# Editing an antibody Fv against a Thermoactinomycetaceae ferredoxin

The surface this Fv covers on a Thermoactinomycetaceae ferredoxin is made of short helices and their flanking loops. Aliphatic and aromatic side chains lie among several glutamates and an arginine.

Target: MSKVQVMCDGTLFQYEATEGSNFLLEAISESIPIPFKCTKGNCAKCYVKITSGGDHLSEPTEREYHHIGEEGLAEGNRLACQCFVYGDVEAVIEPR

Starting design: VH: QVQLVQSGAEVKKPGSSVKVSCKASGYGAIKYAIHWVRQAPGQGLEWMGWIIIKTGVTQYNEKFKGRVTITADKSTSTAYMELSSLRSEDTAVYYCARQDGQRDYWGQGTTVTVSS VL: DIQMTQSPSSLSASVGDRVTITCKASQNIGNNLAWYQQKPGKAPKSLISSASRLQSGVPSRFSGSGSGTDFTLTISSLQPEDFATYFCQQFDVFSPTFGQGTKVEIK

Here is the predicted structure of the unmutated complex.
Amino acid sequence: MSKVQVMCDGTLFQYEATEGSNFLLEAISESIPIPFKCTKGNCAKCYVKITSGGDHLSEPTEREYHHIGEEGLAEGNRLACQCFVYGDVEAVIEPR
Amino acid sequence: QVQLVQSGAEVKKPGSSVKVSCKASGYGAIKYAIHWVRQAPGQGLEWMGWIIIKTGVTQYNEKFKGRVTITADKSTSTAYMELSSLRSEDTAVYYCARQDGQRDYWGQGTTVTVSS
Amino acid sequence: DIQMTQSPSSLSASVGDRVTITCKASQNIGNNLAWYQQKPGKAPKSLISSASRLQSGVPSRFSGSGSGTDFTLTISSLQPEDFATYFCQQFDVFSPTFGQGTKVEIK
């Protein structure tokens, strides 16, 4: 189990995630108000800023490179729907 | 022990609907996404959608838009998949599955046969 | 949607053979790729997650490699119980997709 800490709209969520679990699905199950909206072929609403443990997440995907860019990825920006958790992580989510 | 148990086989006529159940038990029964996946005879696997029973949040494959409805009953830890306007190409084995990153759990499958 | 293309669609092999199956994604998926084994009349069974992570209870003759778009499943010395169909899967939450499968048959 990995320890996950998410700050969203001034609320701190702390939970344990099964290794290899999807970040977005875990957040939804924990009732974190993470924005997401999927339309055909293009979903880019689940932005998350990783503040600690970014190397504990799965590798960036083509969708992340497309929507965030290499520089944004280097700054810790990710798409929660593309992230799988393999270790302790701390993140900030902008509510919408 | 994590277990997914599905309802029994069904024979349906074209134009009708089928509703398959998937009862989840064990650790995380309502917490993790339950996926619906089908496999036509001699074919590969095709994802239909998922639901998180705990929150009722769903996602669908756009291919089945307007024909598939995934629901859940939290009190019985059961997910349902209903497919309407059935056609012969909907003949398949329908699976529910949970993938929590460390392990995957699959129901035994429900054979749905659509024939005139 | 991300297309997963497996190669070959089928192959014949003998016990003891080294078998290699490839899976190609239509776009970069990082290492978000799993391999499954399916025998007739049964649900799929996970072999490999995260492109190369061997699942518990899976024999060490199975291995996975690759990242980005090109992935490989290798069975180093085929055993009688390994004759089955093998699938890859990518894990996009909004559109998970599977390869079409590779049937491994007795020669």

None of these binders has been made or assayed, and all structures and outcomes are computed. Numbering is sequential along each chain. Binder residues are marked VH or VL, and all others belong to the target.

At the start, VH Trp50, Ile52 and Val57 cover target Leu25, Ile28 and Phe36, with VL Phe94 against Leu24 and Phe36. VL Asn32 and Phe91 meet target Phe84, and VL Asp92 forms a salt bridge with target Arg63. Each trial is built on, and compared with, the best design so far, called the template.

## Trial 1: VH T55V, VH Q102K, VL G30Y

What the VH T55V, VH Q102K, VL G30Y variant does to predicted binding is reduce it sharply. In the template, VH Thr55 grazes target Ile28, VH Gln102 rests on target Thr18 and Glu19, and VL Gly30 skirts target Glu59 to Thr61. Tyrosine may not fit in the glycine's place, but the variant cannot be positioned reliably and no single edit can be blamed.

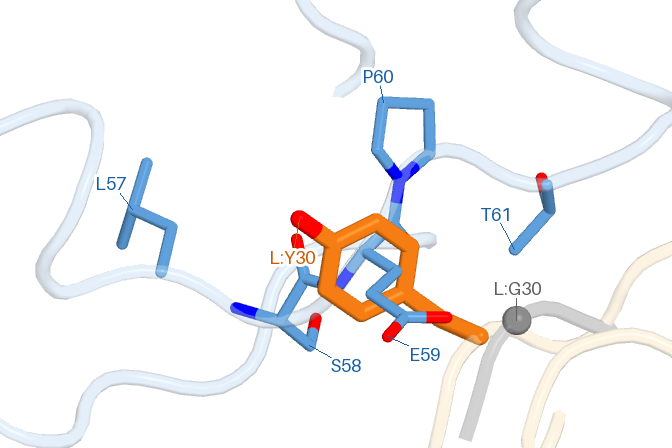
VL G30Y laid onto the template's pose near target Glu59 to Thr61, with the old side chain gray, the new one orange and target residues blue. Dashes in these pictures mark polar contacts in a single prediction; the text follows the consensus of the predictions, so the two can differ.

## Trial 2: VH I52T, VH Q59N, VH G101A

Together, VH I52T, Q59N and G101A seem to diminish modeled affinity greatly. Threonine offers less nonpolar surface than the isoleucine that covers target Leu25 and Ile28, while the other two positions make only glancing contact. That makes VH I52T a plausible cause, although no dependable complex emerges to check it.

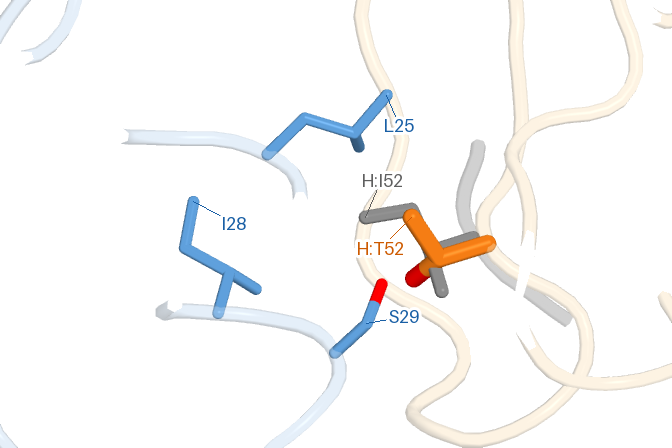
VH I52T beside target Leu25, Ile28 and Ser29.

## Trial 3: VL G30R

Binding is examined for VL G30R alone, and the predicted result is a large loss. Arginine might seem suited to nearby target Glu59, yet the variant finds no convincing placement. The site may lack room for a large side chain, or CDR-L1 may need glycine's backbone freedom.

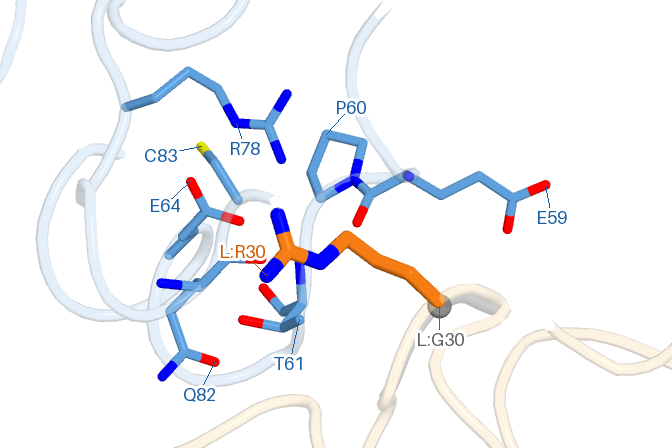
VL G30R laid onto the template's pose near target Glu59, Pro60 and Thr61.

## Trial 4: VH D100N, VL S50D, VL D92S

What is modeled here is VH D100N with VL S50D and D92S, and the set appears to impair binding severely. The new contacts are uncertain. VH Asp100 only brushes the target, but serine at VL 92 cannot keep the salt bridge to target Arg63, and aspartate at VL 50 replaces a hydroxyl that hydrogen-bonds to target Tyr86. Either change could be costly.

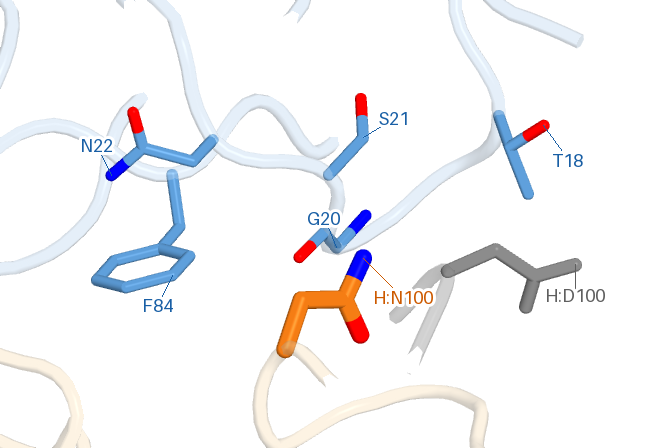
VH D100N laid onto the template's pose near target Thr18, Gly20 and Ser21.

## Trial 5: VH G101Y, VL F91L, VL D92F

What VH G101Y with VL F91L and D92F does to computed binding is lower it steeply. No trustworthy geometry results. The Arg63 salt bridge again loses its acid, and a bulky ring replaces a glycine beside target Glu19 to Ser21. The effect of shrinking VL Phe91 against target Phe84 cannot be separated from these.

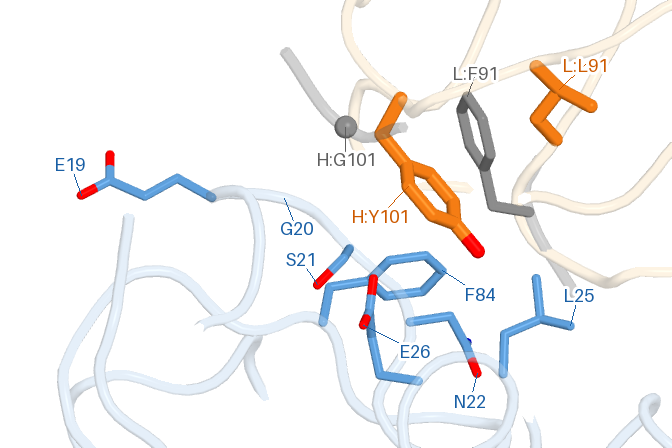
VH G101Y and VL F91L with target Glu19 to Asn22 and Phe84.

## Trial 6: VL N32Y

VL N32Y seems to weaken predicted affinity drastically. The asparagine sits against target Phe84, and with tyrosine the Fv has no well-defined position. The larger ring probably crowds this spot instead of stacking.

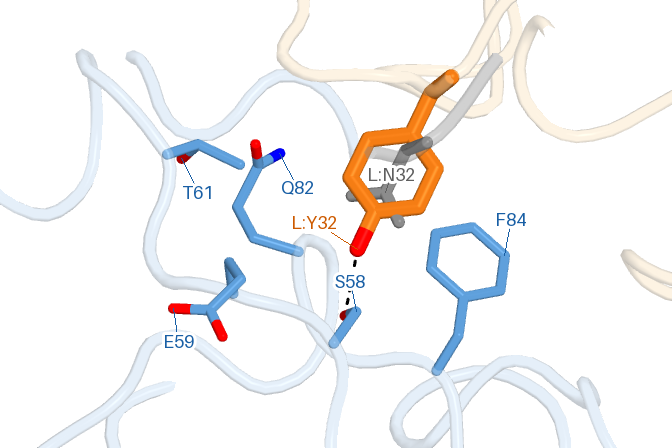
VL N32Y near target Ser58, Gln82 and Phe84.

## Trial 7: VL Q27W

For VL Q27W, the computed result is a large loss of binding relative to the template. Glutamine lies against target Glu62, and tryptophan keeps that contact while reaching Arg63. The contacts do not explain the loss, though a large hydrophobic ring may suit this charged patch poorly.

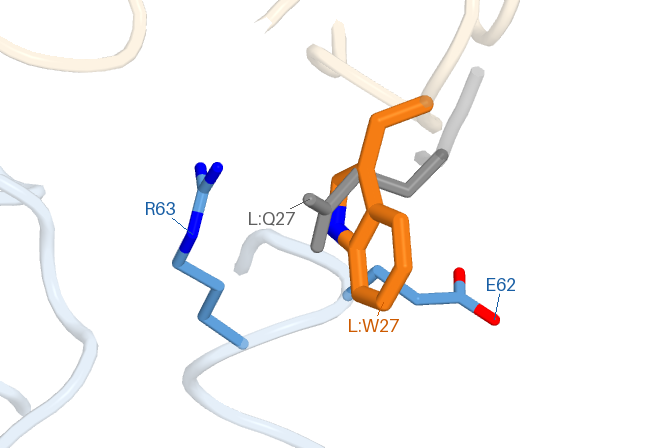
VL Q27W beside target Glu62 and Arg63.

## Trial 8: VH Q102L, VL F91L

Modeled next are VH Q102L and VL F91L, which appear to enhance binding. VH Leu102 exchanges contact with target Thr18 for Gly20, stays against Glu19 and gains a backbone-to-backbone hydrogen bond with it. VL Leu91 still meets target Phe84.

Hydrogen bonds also form from VL Asn31 to the target's Glu59 backbone, from VL Asn32 to its Gln82 backbone, and from VL Asp92 to Gln82. The leucines may let the loops settle more snugly, though neither can take the credit alone. Both enter the template.

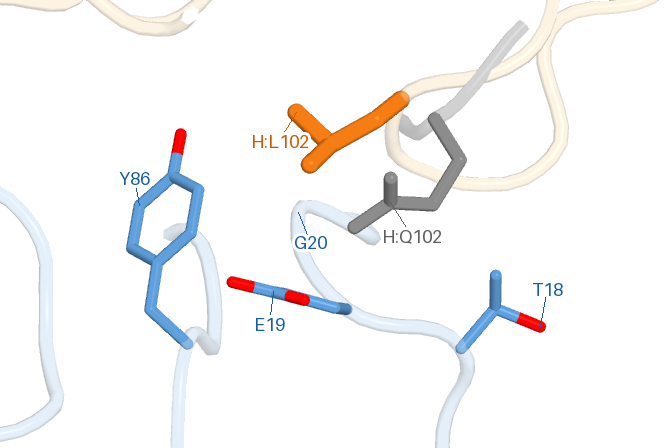
VH Q102L beside target Thr18, Glu19 and Gly20.

## Trial 9: VH T55V

What VH T55V does to predicted binding is improve it. Threonine only skims target Ile28 and Ser29, whereas valine sits firmly against Ile28. Swapping a hydroxyl for a methyl preserves the branched shape and probably better matches this nonpolar neighbor. The edit joins the template, and shows that a losing combination like trial 1 can contain an edit that helps in another setting.

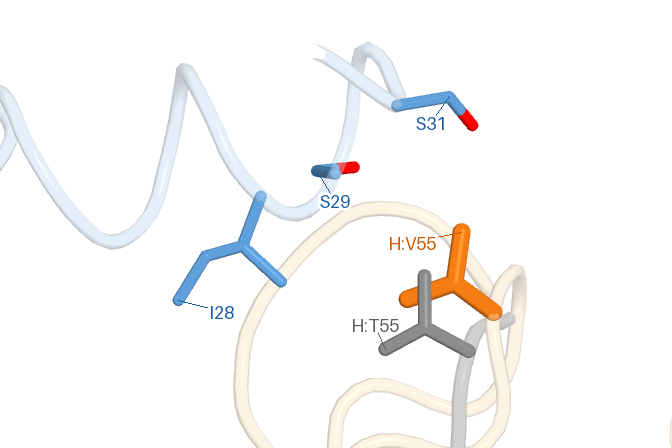
VH T55V beside target Ile28, Ser29 and Ser31.

## Trial 10: VH I52L, VL L91F

VH I52L with VL L91F seems to diminish computed affinity. VH Ile52 spans target Leu25, Ile28 and Ser29, but leucine reaches only Ile28, and VH Val55 loses its own Ile28 contact. The restored VL Phe91 still meets target Phe84, while VL Asn31 and Asn32 lose their hydrogen bonds to the target backbone. Altered branching in VH and added bulk in VL may both contribute.

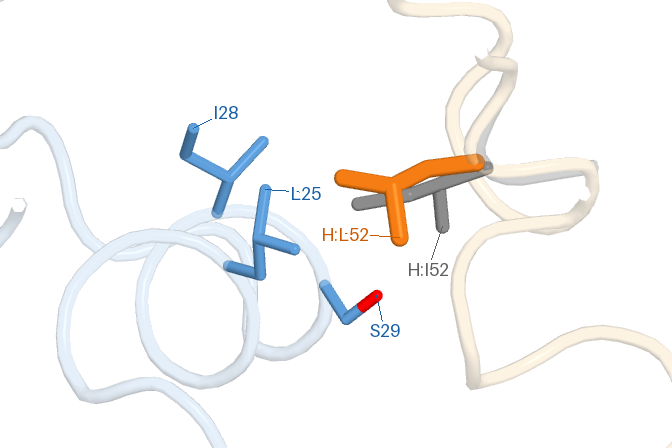
VH I52L beside target Leu25, Ile28 and Ser29.

## Trial 11: VH G101L, VL N32Q, VL F94L

Binding is examined for VH G101L with VL N32Q and F94L, and the prediction is a heavy loss. The edits enlarge a glycine next to target Thr18 to Ser21, lengthen the amide that bonds to the target's Gln82 backbone, and trim the ring lying against target Leu24 and Phe36. Without a reliable complex, the cause remains open.

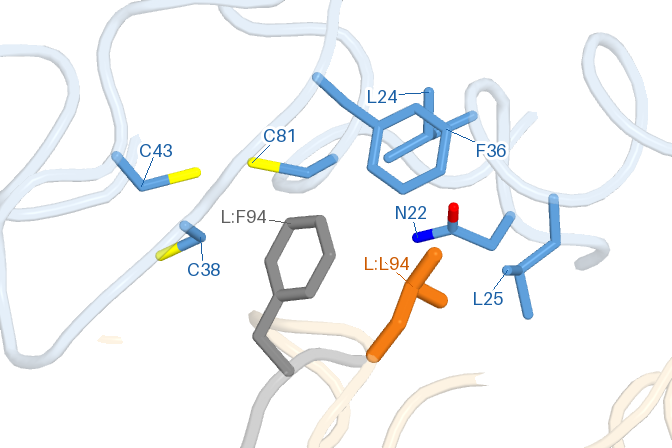
VL F94L laid onto the template's pose among target Leu24, Phe36 and Cys81.

## Trial 12: VH Q99E

What is modeled in this case is VH Q99E, and it appears to leave binding essentially unaffected. Neither glutamine nor glutamate holds a lasting contact with the target, which may be why the charge is tolerated. VL Val93 gains contact with target Cys81, but the template stays unchanged.

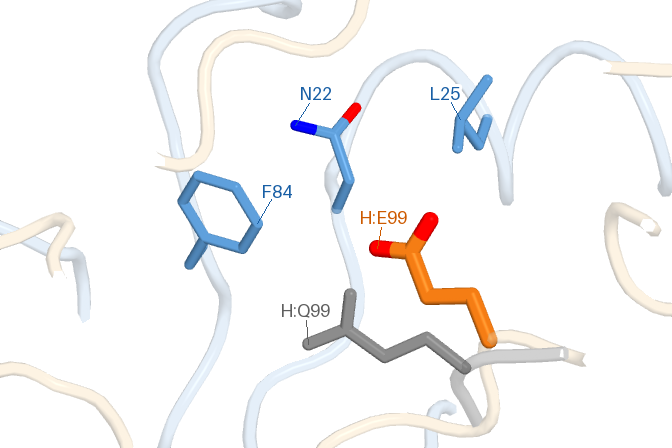
VH Q99E with target Asn22, Leu25 and Phe84.

## Trial 13: VH G101R, VL S50F

What VH G101R with VL S50F does to expected binding is cut it substantially. The arginine merely grazes target Thr18. The phenylalanine spreads over target Gly20, Phe84 and Tyr86 but forfeits serine's hydrogen bond to Tyr86. Although VH Lys31 gains a salt bridge to target Glu26, VH Leu102 loses its backbone bond and VH Val55 leaves target Ile28. The added bulk may shift the Fv out of register.

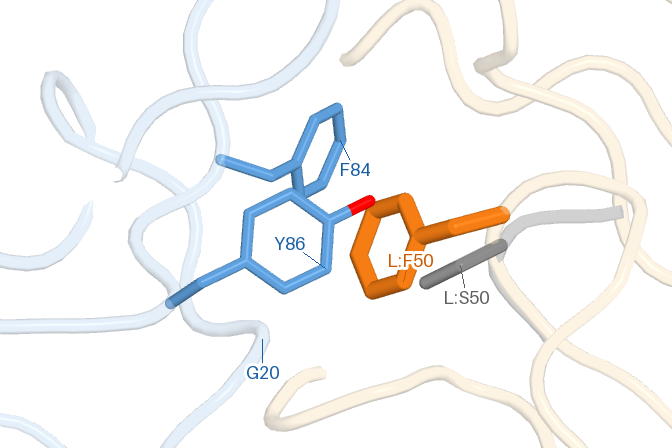
VL S50F beside target Gly20, Phe84 and Tyr86.

## Trial 14: VH V55Y

VH V55Y seems to lower predicted affinity by a wide margin. Tyrosine keeps target Ile28, adds Ser29 and hydrogen-bonds to Ser31. However, VH Ile52 loses target Leu25 and Ser29, and VH Lys54 loses its bond to the Ser29 backbone. Taken with threonine and valine, this suggests the position needs a nonpolar group small enough to leave its neighbors seated.

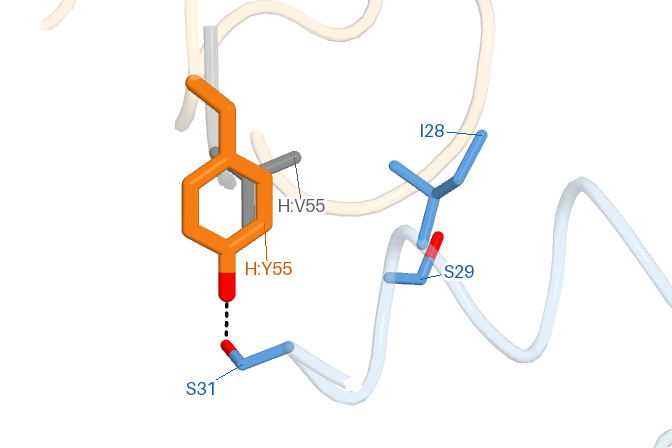
VH V55Y beside target Ile28, Ser29 and Ser31.

## Trial 15: VH Y32H, VL N31D, VL L91F

For VH Y32H with VL N31D and L91F, the modeled result is a loss of binding. Histidine, like tyrosine, only brushes target Thr18 and Glu26. VL Asp31 keeps the bond to the target's Glu59 backbone but places a negative charge near that glutamate. VL Phe91 stays on target Phe84, while VL Ser50 loosens against Tyr86 and VL Asp92 loses its Gln82 bond. Repulsion is a plausible cause, as is the phenylalanine shared with trial 10.

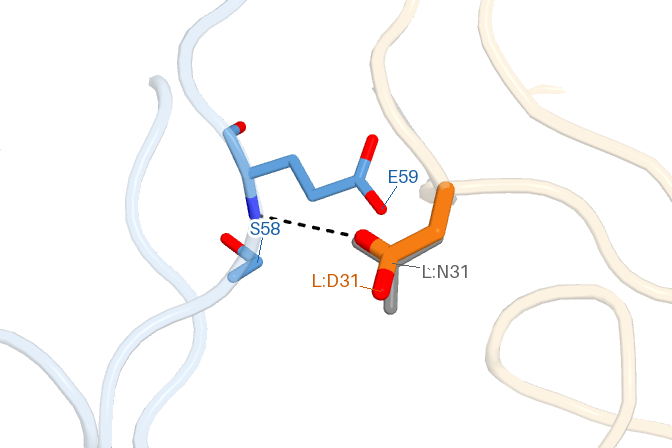
VL N31D beside target Ser58 and Glu59.

## Trial 16: VH Q99E, VL V93P, VL F94L

Modeled here is VH Q99E with VL V93P and F94L, and the combination appears to enhance binding. VH Glu99 now reaches target Leu25. VL Pro93 keeps target Asn22 and Leu25 and adds Cys81, while VL Leu94 retains target Leu24, Phe36 and Cys81 but releases Cys38 and Cys43. VH Val57 regains target Phe36, and VH Thr58 forms a backbone hydrogen bond to target Lys37.

Proline may stiffen CDR-L3 while the smaller leucine lets CDR-H2 approach. VH Q99E is neutral alone, so the gain probably depends on one or both VL edits. All three are kept.

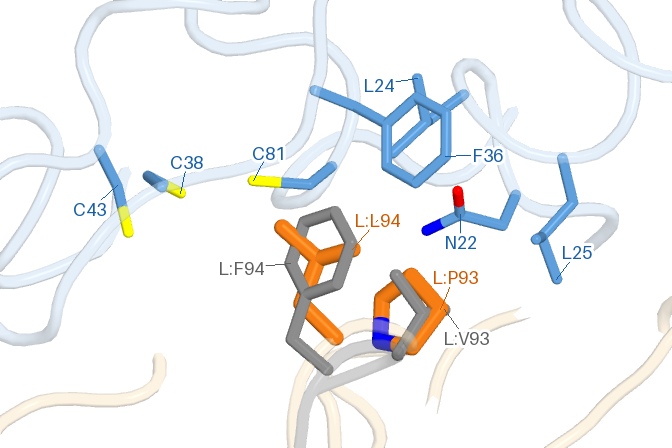
VL F94L and V93P among target Asn22, Leu24, Leu25, Phe36 and Cys81.

## The resulting design

The trial 16 variant is the overall best and is predicted to bind far better than the start. It carries VH T55V, Q99E and Q102L, and VL F91L, V93P and F94L.

Final design: VH: QVQLVQSGAEVKKPGSSVKVSCKASGYGAIKYAIHWVRQAPGQGLEWMGWIIIKVGVTQYNEKFKGRVTITADKSTSTAYMELSSLRSEDTAVYYCAREDGLRDYWGQGTTVTVSS VL: DIQMTQSPSSLSASVGDRVTITCKASQNIGNNLAWYQQKPGKAPKSLISSASRLQSGVPSRFSGSGSGTDFTLTISSLQPEDFATYFCQQLDPLSPTFGQGTKVEIK

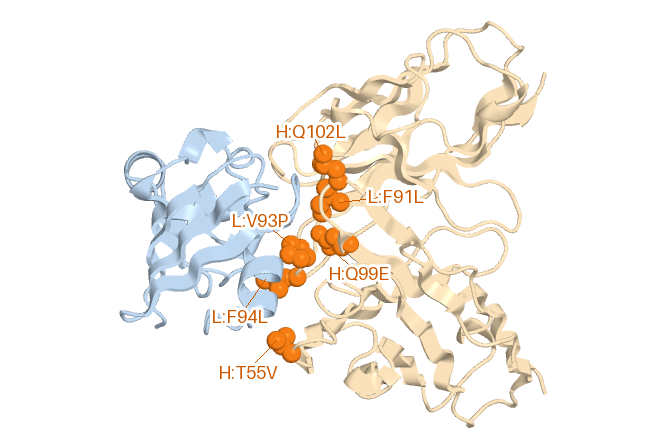
The final complex, with the target pale blue, the binder pale orange and side chains that differ from the start as orange spheres.

## What this target wants

The predictions favor compact nonpolar side chains on the hydrophobic surface. VH Ile52, Val55 and Val57, alongside VH Trp50, cover target Leu25, Ile28 and Phe36. VL Pro93 and Leu94 cover target Leu24, Leu25 and Cys81, and VL Leu91 meets target Phe84. Of the retained edits, only VH T55V shows a predicted gain in isolation.

Around this core, the favored designs keep their polar links: VH Leu102 and Lys54 to the target backbone at Glu19 and Ser29, VL Asn31 and Asn32 to the backbone at Glu59 and Gln82, VL Ser50 to target Tyr86, and VL Asp92 to target Arg63.

The predictions disfavor large side chains at VH 55 and VL 30 and 32, and tryptophan at VL 27. Less certainly, because those edits come in combinations, they argue against replacing VH Gly101, VL Ser50 or VL Asp92, or putting an acid beside target Glu59. Overall, they favor side chains that fit without displacing their neighbors over larger ones that touch more of the target.